# Substitutions in a helical minibinder directed at a Mor domain protein

A tyrosine in a loop, offering both its ring and its backbone to a partner, was the most distinctive residue of the site on the Mor transcription activator domain protein of Ethanoligenens harbinense. It was flanked by helices with nonpolar faces and charged margins.

Target sequence: MELRHITVSDLKGEQRDLAETVGLETYLKLVRIFGGCNLYIYKADTILRIARDTEIRRRYNGRNLHELVAAFGMSERAVRKILSGRAYPARRVKQRRRAASSS

Starting minibinder, 82 residues: NKEEYEEIKEDLEELKELMEDYLEEFEEEGKEKAAKKTATLIEIAEEDIEKIENGSDKSVDFFEAIYLLAFSLLVQVVEAAQ

The binder's third helix lay against this tyrosine, target Tyr42. Its second helix met target Ile33 and Phe34, and its first approached target Glu55 and Arg58. All structures and changes in binding came from computational prediction, and none was measured in the laboratory. Each mutant was made from, and compared with, the best design so far, termed the reference.

1. Binder glutamate 17 was changed to valine and valine 75 to proline. The glutamate had formed a salt bridge with target Arg58, and the valine had touched target Tyr42 and Ile50. The mutant scored far below the reference and could not be placed reliably. Proline probably disturbed the third helix, although loss of the charge pair may also have mattered.

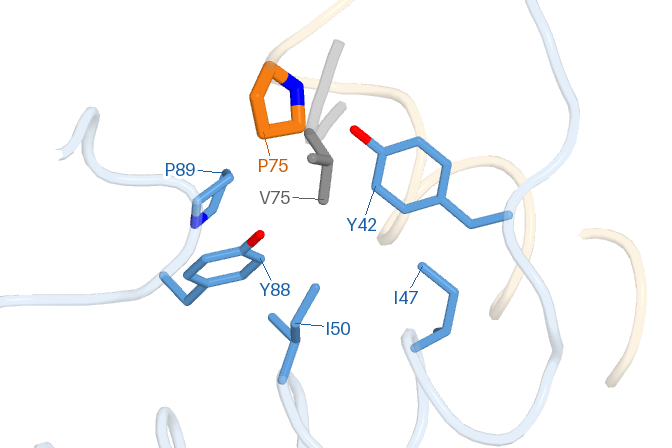
Valine 75 to proline is overlaid on the earlier pose near target Tyr42 and Ile50, with the old side chain gray, the new orange and target residues blue. Throughout, dashed lines are the polar contacts of just the one model drawn; only those that persist from model to model count as bonds in the text.

2. Isoleucine 66 to glutamine and valine 77 to phenylalanine altered binder residues resting on target Val22 and Phe34, respectively. Together they were predicted to impair binding severely. No dependable pose emerged; a polar amide at one nonpolar contact and crowding at the other were plausible causes.

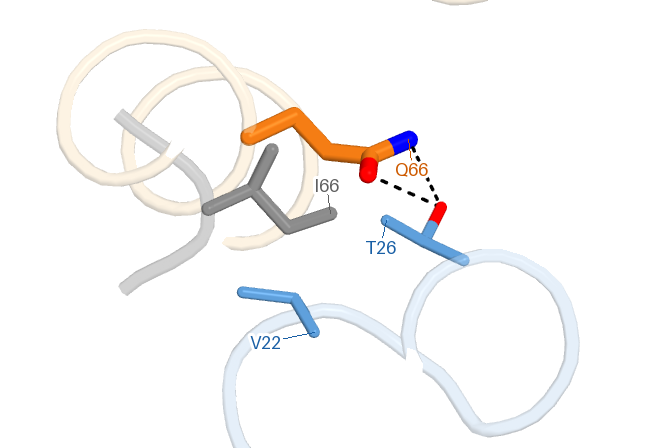
Isoleucine 66 to glutamine is shown beside target Val22 and Thr26.

3. Serine 72 to alanine was paired with glutamine 76 to aspartate. The original binder residues had hydrogen-bonded to the backbone of target Tyr42 and Tyr40, respectively. This mutant underperformed in silico. Ala72 retained a contact with target Ile47, but Asp76 only grazed the loop, and both bonds disappeared. Their loss apparently outweighed new contacts elsewhere with target Tyr88 and Pro89.

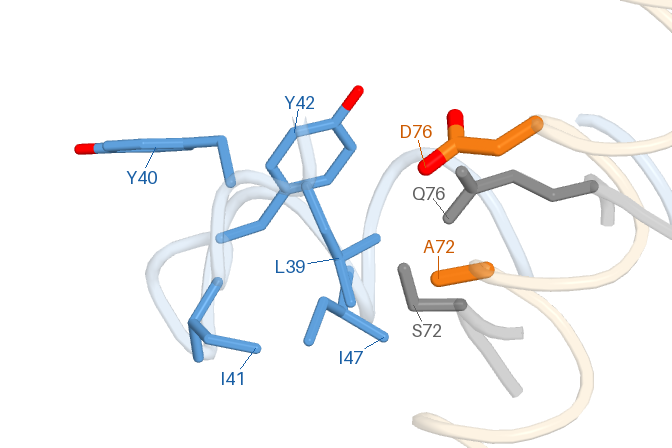
Serine 72 to alanine and glutamine 76 to aspartate appear with target Leu39, Tyr40, Tyr42 and Ile47.

4. Binder glutamate 47, between target Glu25 and Lys29, was changed to aspartate, and phenylalanine 62, against target Val22 and Gly23, to serine. The result was expected to be a weaker binder. Asp47 kept the same charge interactions, while Ser62 exchanged the ring's packing for a hydrogen bond to the backbone of target Thr21. Binder Leu69 and Gln76 also lost contacts, suggesting that reduced packing was the cost.

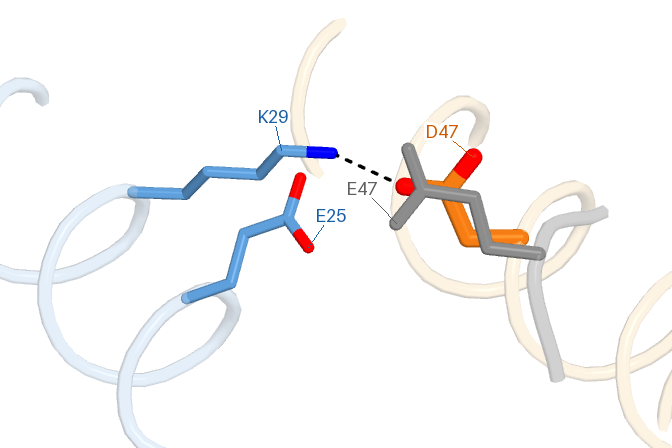
Glutamate 47 to aspartate is drawn with target Glu25 and Lys29.

5. Leucine 41 to valine and isoleucine 66 to methionine affected binder contacts with target Phe34 and Val22, respectively. Binding was predicted to weaken greatly. The complex was too uncertain to reveal why, but nonpolar character alone seemed insufficient at one or both positions.

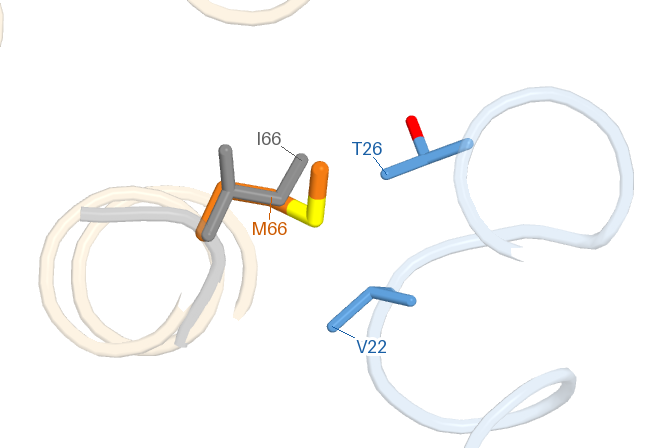
Isoleucine 66 to methionine is superimposed on the earlier pose beside target Val22 and Thr26.

6. Binder phenylalanine 62, covering target Val22 and Gly23, was changed to methionine, and leucine 73, adjoining target Leu30 and Phe34, to isoleucine. The mutant scored below the reference. Ile73 preserved its partners whereas Met62 made only glancing contact, which pointed to the missing ring as the likelier cause.

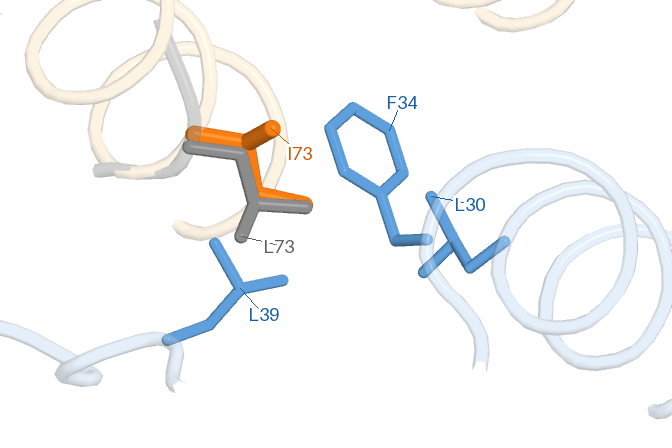
Leucine 73 to isoleucine is shown among target Leu30, Phe34 and Leu39.

7. In the binder's second helix, leucine 41 to tryptophan accompanied isoleucine 44 to leucine. Leu41 had met target Phe34, and Ile44 target Thr26, Lys29 and Leu30. The pair underperformed markedly in silico and gave no trustworthy arrangement. The bulky indole or the altered branching may have kept the helix from seating.

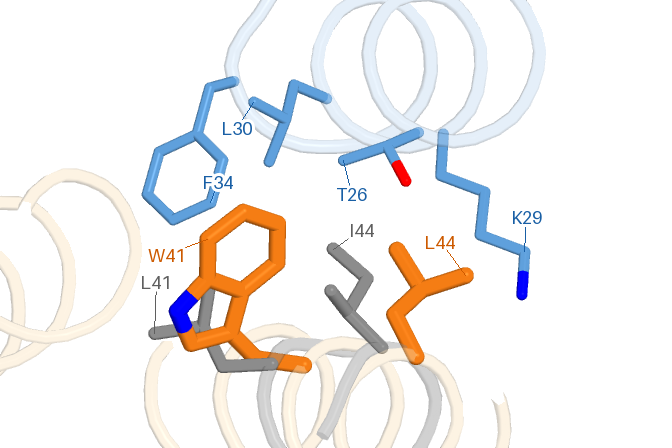
Leucine 41 to tryptophan and isoleucine 44 to leucine are overlaid on the earlier pose with target Thr26, Lys29, Leu30 and Phe34.

8. Phenylalanine 62 to isoleucine and leucine 68 to isoleucine replaced the binder residues lying on target Val22 and Gly23 and on target Ile47 and Leu48, respectively. They were predicted to impair binding. Ile68 additionally reached target Ala44, but Ile62 merely brushed target Thr21. Binder Ile44, Leu69 and Gln76 lost contacts too, consistent with a looser interface.

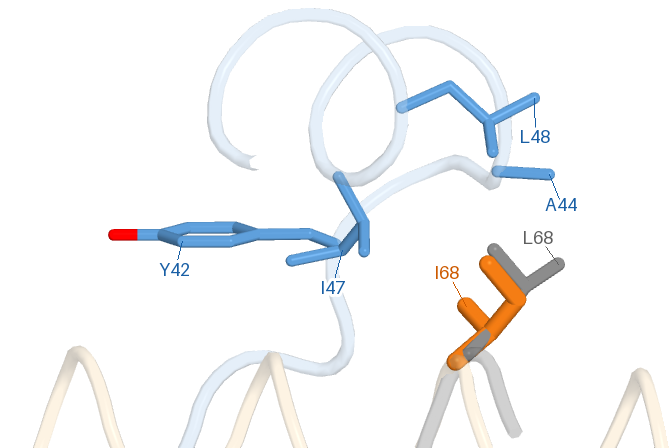
Leucine 68 to isoleucine appears beside target Ala44, Ile47 and Leu48.

9. Binder lysine 37, which lay along target Ile33 and Phe34, was changed to leucine, and valine 78, which lacked a consistent partner, to tyrosine. This mutant was expected to be a much weaker binder. Its position on the target was unresolved, so contacts offered no explanation.

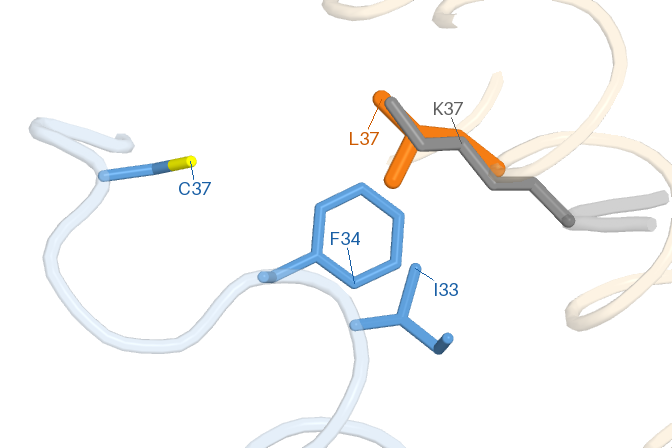
Lysine 37 to leucine is drawn with target Ile33, Phe34 and Cys37.

10. Glutamate 14 to asparagine was combined with glutamate 47 to aspartate. Binder Glu14 had sat near the like charge of target Glu55, and Glu47 between target Glu25 and Lys29. The mutant scored above the reference and replaced it. Asn14 lightly touched target Glu55 and Arg58, while Asp47 retained both its acidic neighbour and its salt bridge. Relief of repulsion at position 14 was therefore the likelier reason, although it was not tested alone.

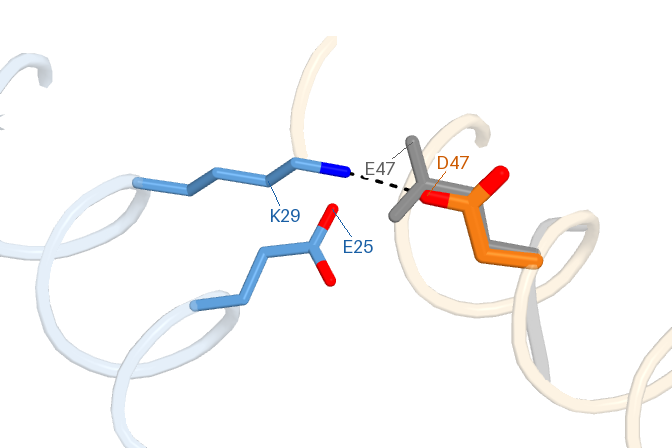
Glutamate 47 to aspartate is shown beside target Glu25 and Lys29.

11. Binder leucine 41, against target Phe34, was changed to alanine, and leucine 69, against target Leu30, to glycine. The substitutions were predicted to weaken binding sharply, and no reliable complex was obtained. Both removed nonpolar surface, and glycine may also have destabilised the third helix.

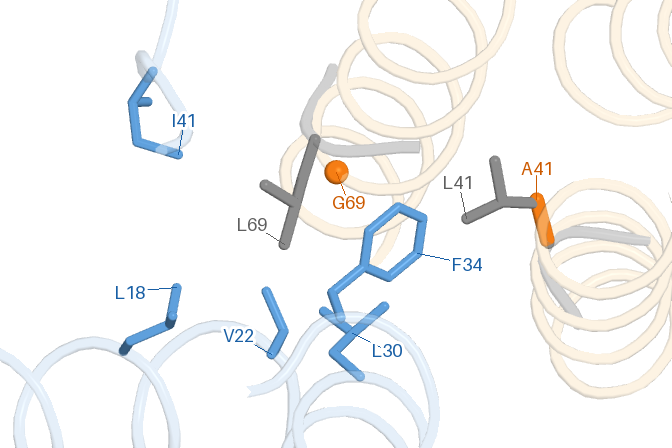
Leucine 41 to alanine and leucine 69 to glycine are superimposed on the earlier pose near target Val22, Leu30 and Phe34.

12. Leucine 73 to alanine was paired with valine 75 to leucine. In the reference, Leu73 had contacted target Leu30, Phe34 and Leu39, and Val75 target Tyr42. The mutant outperformed it in silico, and both substitutions were carried forward. Ala73 touched only target Phe34, whereas Leu75 spanned target Tyr42, Ile50 and Tyr88. Binder Leu41 shifted from target Phe34 to Ile33, and binder Gln76 gained target Leu39. A smaller residue at 73 may have let the helix settle while the longer one at 75 extended its reach.

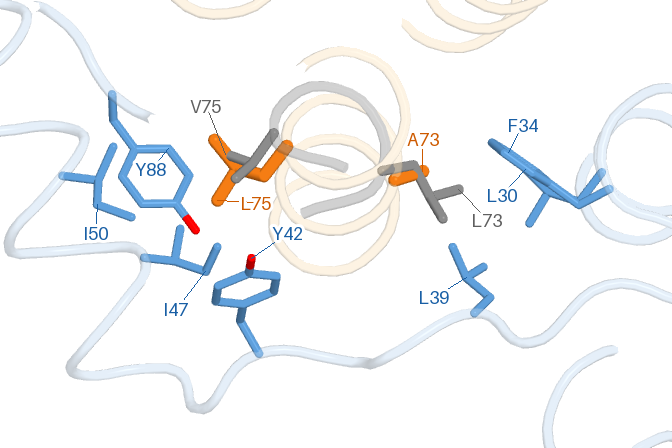
Leucine 73 to alanine and valine 75 to leucine appear with target Leu30, Phe34, Tyr42, Ile50 and Tyr88.

13. Binder leucine 75 was changed to glutamine and glutamate 79 to proline. The former had engaged target Tyr42, Ile50 and Tyr88, while the latter had skimmed target Tyr42, Tyr88 and Pro89. The mutant scored below the reference. Gln75 no longer reached Tyr88, Pro79 had no lasting partner, and binder Val78 lost target Pro89. Added polarity or a distorted helix end may have outweighed gains elsewhere, including a salt bridge to target Arg92.

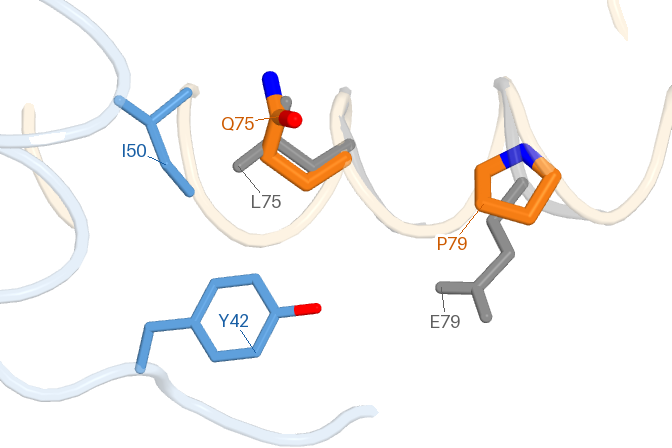
Leucine 75 to glutamine and glutamate 79 to proline are shown near target Tyr42 and Ile50, with the old binder overlaid on the new pose.

14. Isoleucine 44 to leucine was introduced with phenylalanine 62 to leucine. Binder Ile44 had fitted against target Thr26, Lys29 and Leu30, and Phe62 against target Val22 and Gly23. Binding was predicted to be greatly impaired. Leu44 lost Leu30, Leu62 scarcely reached the target, and binder Leu69 lost Val22, suggesting that this surface was sensitive to side-chain shape.

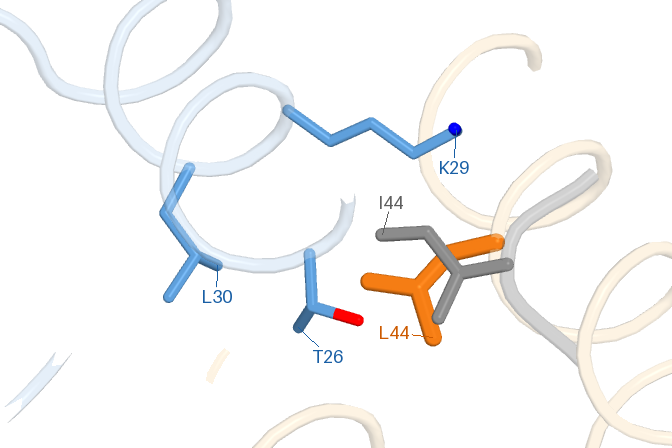
Isoleucine 44 to leucine is drawn with target Thr26, Lys29 and Leu30.

15. Binder valine 77, adjoining target Phe34, was changed to glutamine, and the terminal glutamine 82, in marginal contact with target Pro89, to tryptophan. The mutant scored far below the reference and lacked a credible pose. A polar group beside Phe34 was a plausible liability, though the tryptophan could have contributed.

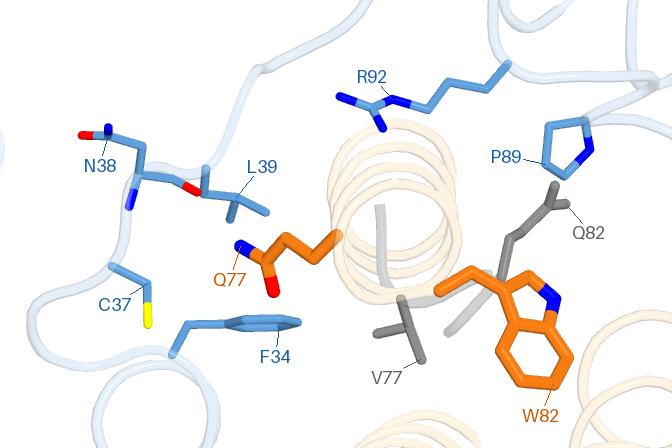
Valine 77 to glutamine and glutamine 82 to tryptophan are overlaid on the earlier pose near target Phe34, Leu39, Pro89 and Arg92.

16. Lysine 37 to asparagine and alanine 73 to leucine altered binder residues touching target Ile33 and Phe34, respectively. The product was expected to be a far weaker binder. Yet Asn37 still met Ile33, and Leu73 regained target Leu30 and Leu39, so the contacts did not explain the decline. Asparagine's low helix propensity and renewed bulk at 73 were both possible causes.

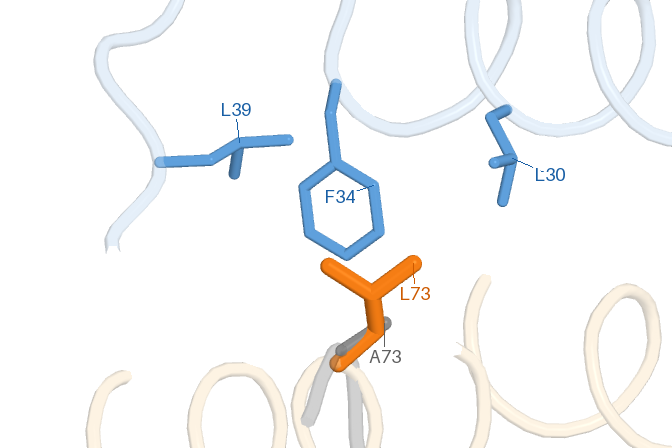
Alanine 73 to leucine appears among target Leu30, Phe34 and Leu39.

17. Binder lysine 58, a loop residue without a regular target partner, was changed to arginine, and phenylalanine 71, lying across target Ile47, Ile50 and Ala51, to tyrosine. The pair was predicted to strengthen binding, and the mutant became the reference. The new arginine remained unengaged and Tyr71 kept the same partners, while binder Asn14 now rested against target Glu55. These small differences left the gain largely unexplained.

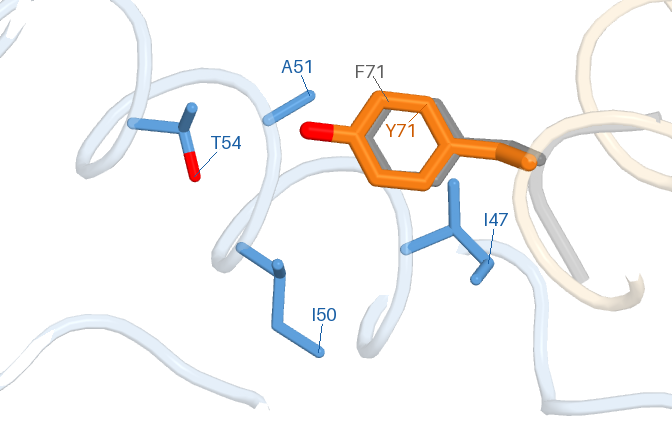
Phenylalanine 71 to tyrosine is shown with target Ile47, Ile50, Ala51 and Thr54.

18. Glutamate 25 to arginine accompanied phenylalanine 62 to tryptophan. Binder Glu25 had only brushed target Arg92, whereas Phe62 had covered target Val22 and Gly23. In silico, the mutant underperformed. Arg25 made no persistent contact, and Trp62 kept Val22 and hydrogen-bonded to the backbone of target Thr21 but lost Gly23. A poorer ring fit, or positive charge near Arg92, may have been responsible.

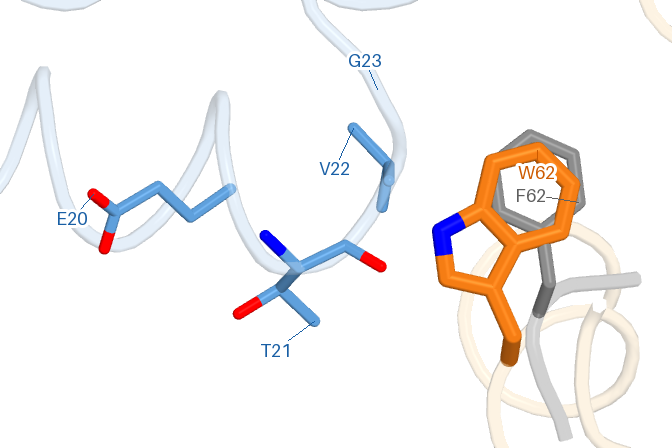
Phenylalanine 62 to tryptophan is drawn beside target Thr21, Val22 and Gly23.

The best design overall was mutant 17, which carried Asn14, Asp47, Arg58, Tyr71, Ala73 and Leu75. It scored far above the starting design, and its interface was predicted with confidence.

Final sequence: NKEEYEEIKEDLENLKELMEDYLEEFEEEGKEKAAKKTATLIEIAEDDIEKIENGSDRSVDFFEAIYLLAYSALLQVVEAAQ

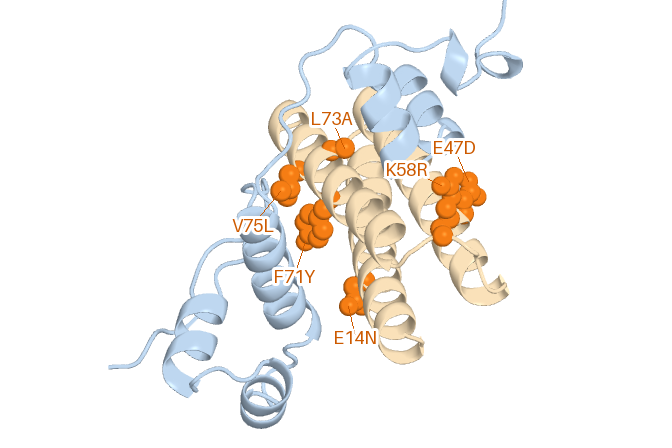
The whole final complex is shown with the target pale blue, the binder pale orange and side chains differing from the start as orange spheres.

Because substitutions came in pairs, preferences at single positions remained inferences. The predictions favoured an interface carried by the binder's third helix, with Ser72 and Gln76 hydrogen-bonding to the backbone of target Tyr40 and Tyr42. Around these, they favoured phenylalanine at 62 over target Val22 and Gly23, an aromatic ring at 71 against target Ile47 and Ile50, and a small residue at 73 together with leucine at 75. Binder Leu41, Ile44, Ile66, Leu68, Leu69 and Val77, with the long chain of Lys37, supplied further packing. At the rim, the preferred design had a neutral residue facing target Glu55 and acidic residues facing target Lys29, Arg58 and Arg59. The predictions disfavoured mutants that placed proline or glycine in the third helix, removed its hydrogen bonds to the target loop, replaced Phe62, introduced polar groups at 66, 75 or 77, or reshaped the side chains at 41 and 44.